Fitting a nanobody to an Spx/MgsR family regulator

The surface covered by the nanobody was a patch of helices and adjoining loops on an Spx/MgsR family transcriptional regulator from Bacillota, where leucine and methionine side chains lay among polar and charged ones. All structures and binding effects described here were predicted by computation, and none was measured.

Target sequence: MALLFIEYPKCSTCQKAKRWLDSRAIAYEDRHIVEENPTEEELTAWIQKSGMPIKKFWNTSGQLYRQMELSRKLPEMSLEDQIKLLSTNGMLCKRPILVGEDFVLTGFREKEWEERISR

Starting nanobody, numbered sequentially rather than by an antibody convention: EVQLVESGGGLVQPGGSLRLSCAASGFTVRSYIMGWFRQAPGQEREFVAWIAEISSLIYYSDSAKGRFTISRDNAKNTVYLQMNSLKPEDTGVYFCAKVGRSSDDSDDGLSWGQGTQVTVSS

Structure prediction before any mutation:
Amino acid sequence: MALLFIEYPKCSTCQKAKRWLDSRAIAYEDRHIVEENPTEEELTAWIQKSGMPIKKFWNTSGQLYRQMELSRKLPEMSLEDQIKLLSTNGMLCKRPILVGEDFVLTGFREKEWEERISR
Amino acid sequence: EVQLVESGGGLVQPGGSLRLSCAASGFTVRSYIMGWFRQAPGQEREFVAWIAEISSLIYYSDSAKGRFTISRDNAKNTVYLQMNSLKPEDTGVYFCAKVGRSSDDSDDGLSWGQGTQVTVSS
């Protein structure tokens, strides 16, 4: 039952999540979101497994999101095209992403992670 | 070394057209989101257009929509901005930009060229 932890090492939120995982001796595969960015196939599967809207997978507070005016563009795009765009550049993706057997989480919220992993 | 060299600017009368070119070196334009920005004197740099790795994904600012066209020639490693129906308010320095993928080996945001001057005046 391996967890996949997809993260940007220089991101403070990712660092907090990693320390949280390590402090609880939780095993995971560590993956760099930029160097091994999510593929279209992965994103499609993860969005479906997560039950979350695709917006939760976008780095909406990021500089690229603002500079590319994605808040205005994304509503015009199909789900398929949004997934394609997300798969082009890992800096566009919300991080960290935690992929479990029956769940996917984006961003780090300690209570949310505790509920999904402690069981 | 990443370099972006804009060209094709100049003086044109209102209603005229210009085609800007951005020759890239040190990376392949096919693999990156590319954009155009502009800056008028005394103003902040503003977004004009971007084109994703998938050429069907293109976005324009409200001021550019309908008049400007961004395109890419992967064989020439070059990005273009076709500007039609030019207005005096389009005057400024136009910058090509590469959207970065890494923070330490390049930027966290955008890499810029030196710009090319566009002046729309009668």

Each variant was compared with its parent, the best design up to that point. Substitutions were always in the binder, and their contact partners belonged to the target.

The first variant changed Ile33 to Asp in CDR1 and Ile54 to Gly in CDR2. Ile33 had rested against Met68, while Ile54 had grazed Lys84 and Thr88. On assessment, the binder was predicted to fall far short of the parent. No reliable pose emerged, although placing a charge beside methionine was a plausible cost.

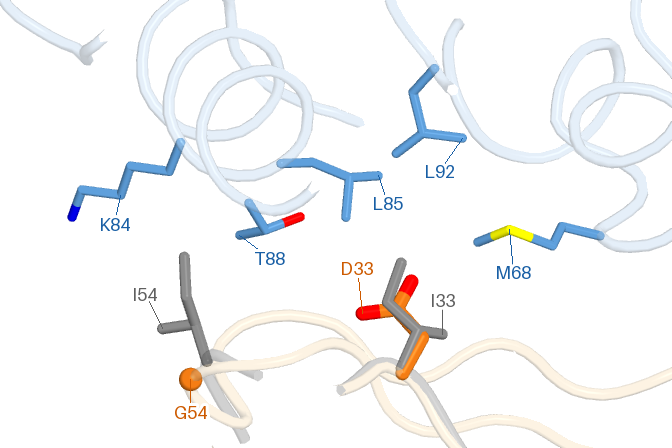
Ile33 to Asp and Ile54 to Gly on the parent's pose, with old side chains gray, new ones orange and target residues, including Met68, Lys84 and Thr88, blue. Only one of the repeated predictions is pictured each time, with dashes for its possible hydrogen bonds; only those that persist from model to model count as bonds in the text.

Ala52 to Val in CDR2 came with Arg101 to Pro in CDR3. Ala52 had brushed Leu85, and Arg101 had hydrogen-bonded to the Thr88 backbone. The model suggested that the pair hindered recognition. Val52 made only light contact, Pro101 lay against Val34, and the hydrogen bonds to Thr88 and from binder Gly100 to Asn89 disappeared, along with some CDR2 packing. Proline may have distorted the loop.

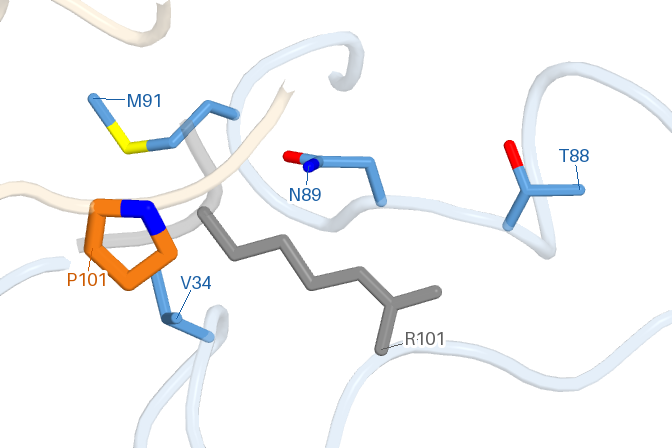
Arg101 to Pro beside target Val34, Thr88, Asn89 and Met91.

Ile33 to Tyr altered the contact with Met68, while Asp108 to Thr replaced a CDR3 residue that had skimmed Tyr8, Leu64 and Met91. In this variant, interaction was predicted to be strongly disfavoured. Tyrosine may have been too bulky, but there was no dependable pose to confirm it.

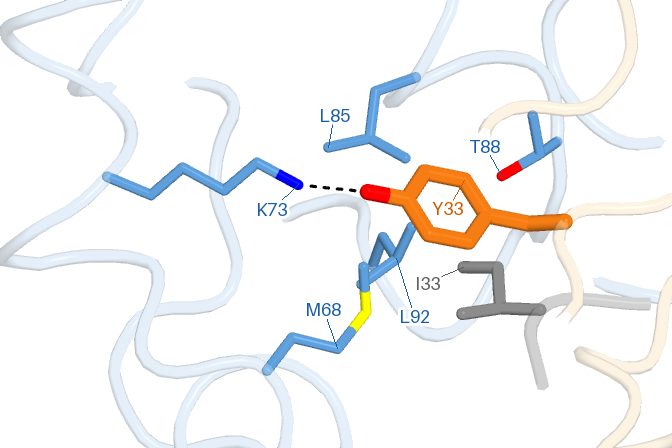
Ile33 to Tyr near target Met68, Leu85 and Leu92.

Ile54 to Met and Gly100 to Ser involved a glancing contact with Lys84 and Thr88 and a backbone hydrogen bond to Asn89, respectively. This form was expected to grip the target about as tightly as the parent, which was retained. Met54 found no lasting partner, and Ser100 kept the bond, presumably because it required only the main chain.

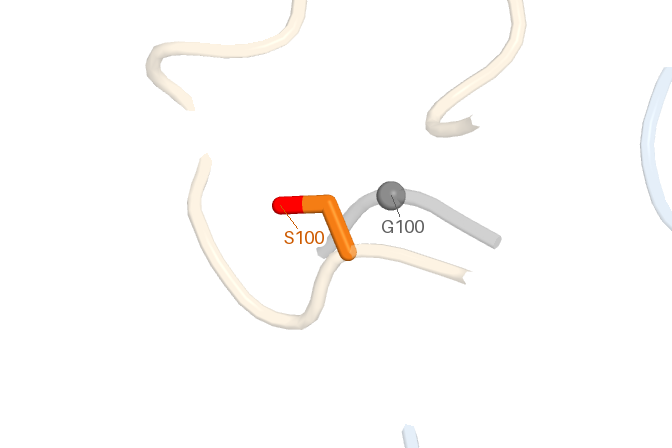
Gly100 to Ser, with no target residue close enough to be drawn.

Ile58 to Thr changed a CDR2 residue without a consistent contact, and Arg101 to Lys changed the one bonded to Thr88. The computed effect on target engagement was negligible, and neither was kept. Thr58 remained unengaged, while Lys101 only brushed Thr88 and its surroundings, suggesting that the arginine's hydrogen bond was dispensable.

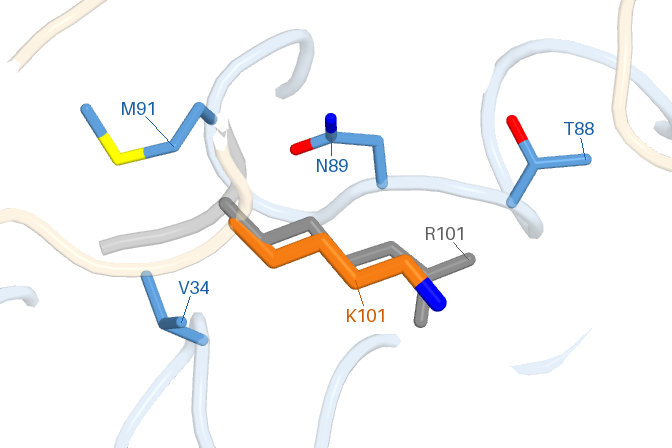
Arg101 to Lys beside target Val34, Thr88, Asn89 and Met91.

Trp50 to Tyr in CDR2 accompanied Arg101 to Met. Trp50 had lain against Met68, Leu70 and Leu85 and hydrogen-bonded to the Met68 backbone, while Arg101 had bonded to Thr88. Owing to these substitutions, the modelled interaction was severely undermined. The binder could not be placed reliably. Tyrosine's smaller ring probably could not reproduce the indole's combination of packing and bonding, although its effect was not isolated.

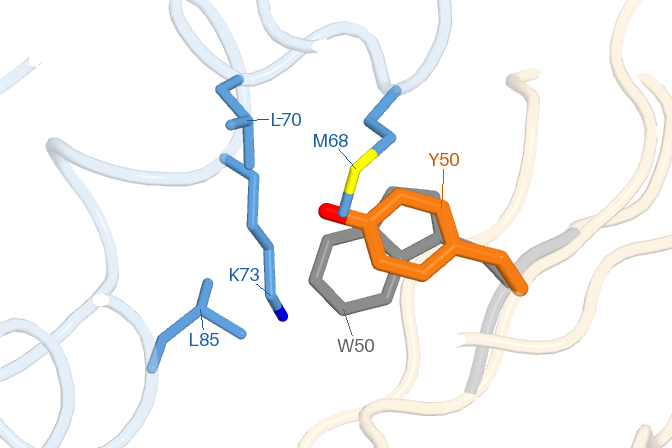
Trp50 to Tyr on the parent's pose, near target Met68, Leu70 and Leu85.

Ile58 to Gln, at a position without a stable partner, was combined with Gly109 to Trp, where CDR3 had passed close to Leu64 and Gln67. When assessed, this binder was predicted to perform far below the parent. Its pose was uncertain, but a large ring may have lacked room where glycine had fitted.

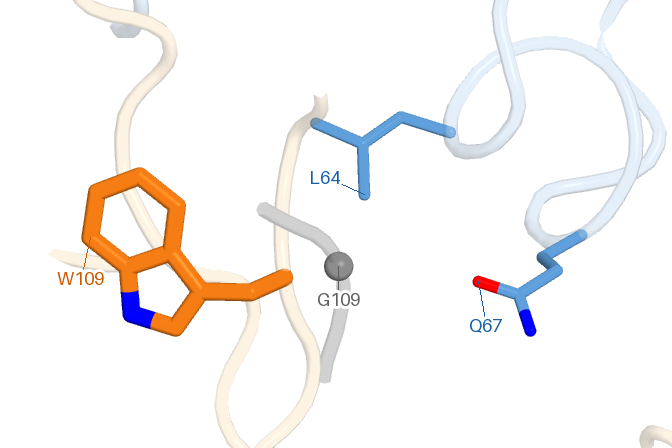
Gly109 to Trp on the parent's pose, beside target Leu64 and Gln67.

Leu57 to Arg and Leu110 to Tyr replaced a CDR2 leucine lying against Asp81 and Leu85 and a CDR3 leucine lying against Gln67. The model suggested that these changes greatly hindered recognition. It offered no trustworthy pose. Despite the nearby aspartate, arginine may have been poorly suited to packing beside Leu85.

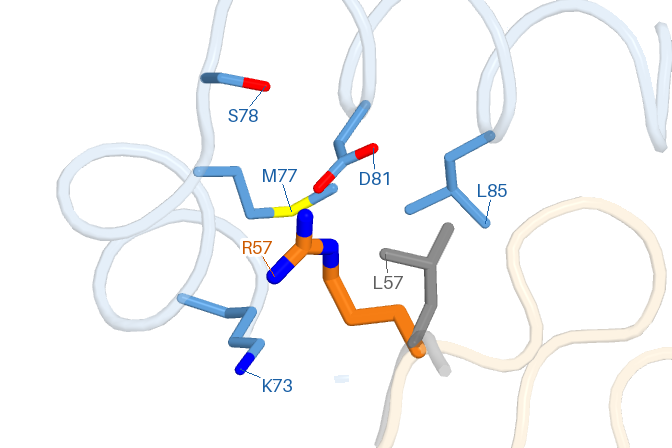
Leu57 to Arg on the parent's pose, near target Met77, Asp81 and Leu85.

Ile33 to Asp was next paired with Glu53 to Pro in CDR2. The original residues had contacted Met68 and Thr88, respectively. With this pair, the computed interaction was heavily disfavoured, and no convincing pose was found. Ile33 had now been replaced alongside three different substitutions with similar results, which suggested a need for its aliphatic side chain.

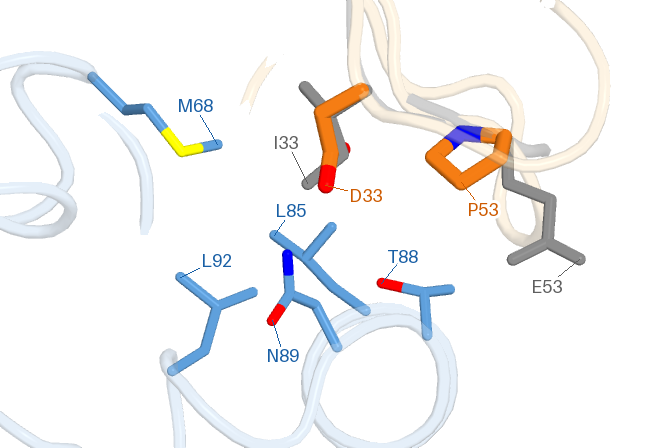
Ile33 to Asp and Glu53 to Pro on the parent's pose, near target Met68, Leu85 and Thr88.

Tyr59 to His in CDR2 came with Ser103 to Tyr in CDR3. Tyr59 had lacked a regular partner, and Ser103 had grazed Tyr8 and Lys10. This form was predicted to grip the target far less tightly. Its placement was unresolved, and the sparse original contacts did not explain the loss.

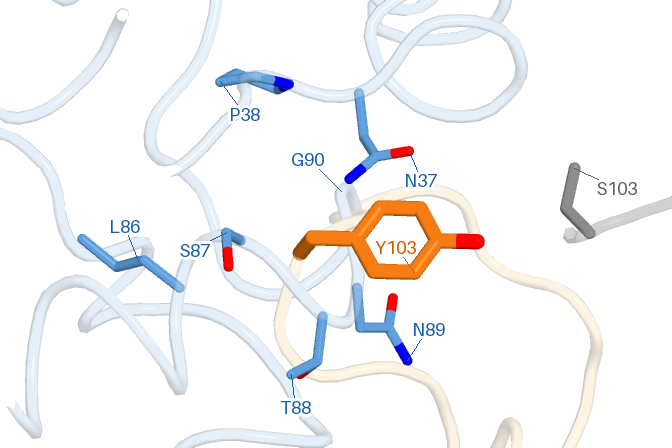
Ser103 to Tyr on the parent's pose, near target Asn37, Pro38, Thr88 and Asn89.

Gly100 to Arg and Leu110 to Phe changed the CDR3 residues that had bonded to Asn89 and leaned on Gln67. Predicted target engagement improved, and this variant became the parent. Arg100 preserved the backbone hydrogen bond, while Phe110 reached both Leu64 and Gln67. The broader nonpolar contact was a likely contributor, although arginine could also have helped.

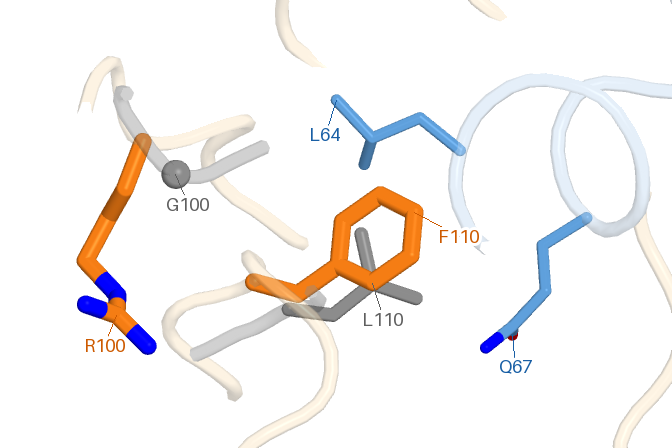
Leu110 to Phe and Gly100 to Arg, with target Leu64 and Gln67.

Glu53 to Ile and Ile58 to Thr were made in this new parent, where Glu53 had rested on Thr88 and the Ile58 backbone had bonded to Lys73. The changes left the modelled interaction essentially undisturbed and were not carried forward. Ile53 still met Thr88, suggesting that the contact needed no charge, and Thr58 lost the bond at no evident cost.

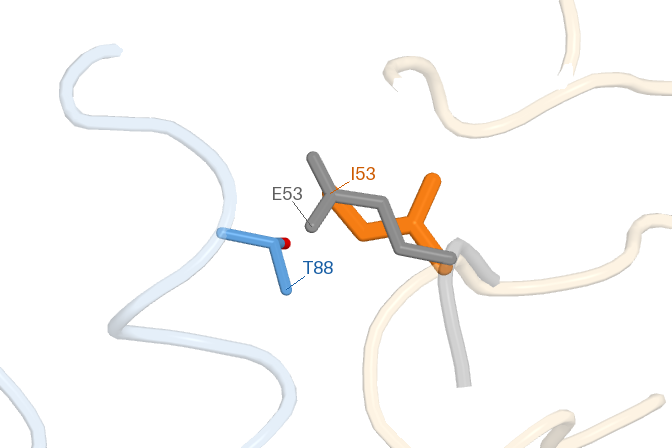
Glu53 to Ile beside target Thr88.

Leu57 to Tyr was combined with Arg101 to Ser. Leu57 had contacted Asp81 and Leu85, and Arg101 had lain against Asn89. On assessment, the binder was predicted to underperform the parent by a wide margin. No credible pose resulted. Tyrosine, like arginine earlier, may have been too large or polar at position 57, though shortening residue 101 could also have mattered.

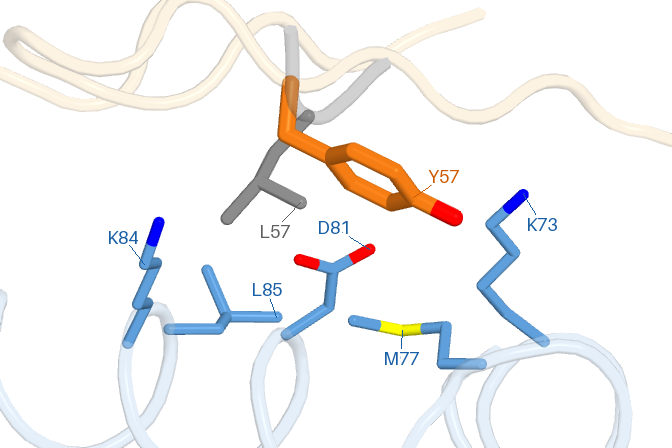
Leu57 to Tyr on the parent's pose, near target Met77, Asp81 and Leu85.

Val99 to Ala and Ser102 to Asp both lay in CDR3, where Val99 had pressed against Leu64 and Ser102 had skimmed Val34. The model suggested that the pair enhanced recognition, and the variant became the parent. Both new residues kept those contacts, while binder Asp108 gained a hydrogen bond to the Gln63 backbone and settled against Gln63 and Met91. The benefit therefore seemed indirect, perhaps arising from a shift of the loop.

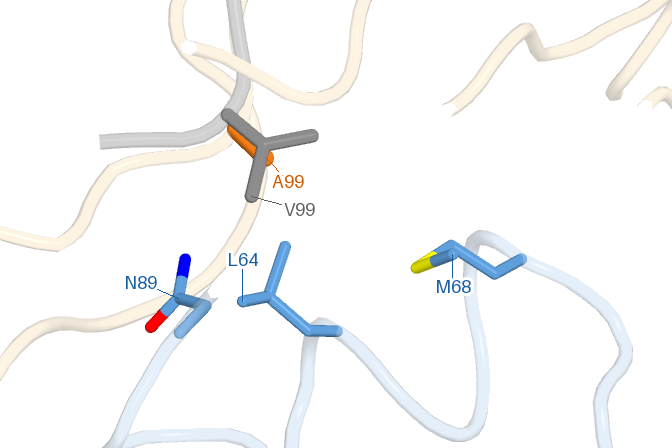
Val99 to Ala near target Leu64, Met68 and Asn89.

Asp108 to Asn changed the residue engaging Gln63 and Met91. With it, Phe110 to Leu replaced one that had covered Leu64, Gln67 and Met68 and bonded through its backbone to Gln67. In this variant, interaction was expected to be disfavoured, so the parent was kept. Asn108 only brushed Gln63, and Leu110 lost both Met68 and the hydrogen bond. These losses apparently outweighed a new salt bridge from binder Asp104 to target Lys10.

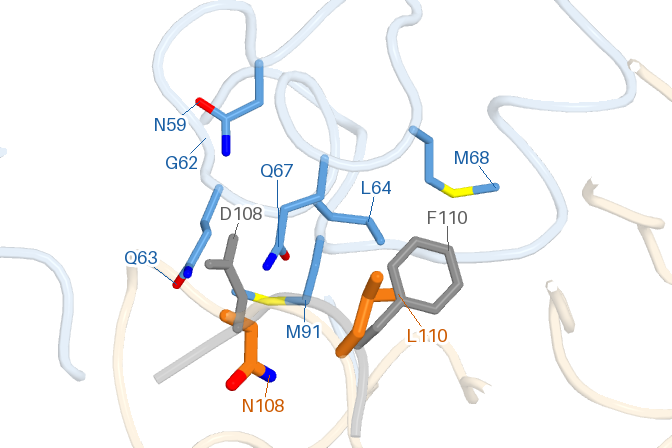
Asp108 to Asn and Phe110 to Leu near target Gln63, Leu64, Gln67, Met68 and Met91.

The best design thus carried Val99 to Ala, Gly100 to Arg, Ser102 to Asp and Leu110 to Phe. It was predicted to be far better than the starting nanobody, and its interface was modelled with confidence.

Final sequence: EVQLVESGGGLVQPGGSLRLSCAASGFTVRSYIMGWFRQAPGQEREFVAWIAEISSLIYYSDSAKGRFTISRDNAKNTVYLQMNSLKPEDTGVYFCAKARRDSDDSDDGFSWGQGTQVTVSS

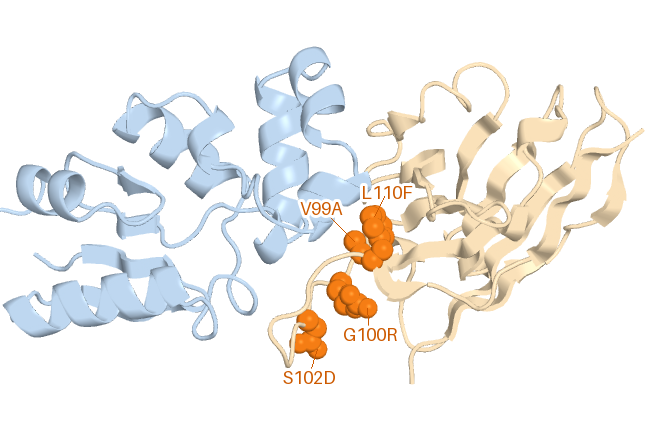
The final complex, with the target pale blue, the binder pale orange and the side chains that differ from the start as orange spheres.

Overall, the predictions favoured a nonpolar core over target Met68 and Leu85, formed by aliphatic side chains at binder positions 33 and 57 and a hydrogen-bonding tryptophan at 50. Around it, binder Phe37, Phe47 and Tyr59 met target Gln67, Glu69 and Lys73, and binder Asp62 formed a salt bridge with target Arg72. In CDR3, they favoured a small Ala99 together with Asp102, an aromatic Phe110 together with Arg100, a backbone bond from position 100 to target Asn89, and Asp108 against target Gln63.

The predictions tolerated Ile53, Met54, Thr58 and Lys101 in the binder. They disfavoured variants with charged or aromatic residues at 33 or 57, a smaller ring at 50, proline at 53 or 101, or bulky rings at 103 or 109. Because every substitution was made in a pair, each preference for a single position remained an inference.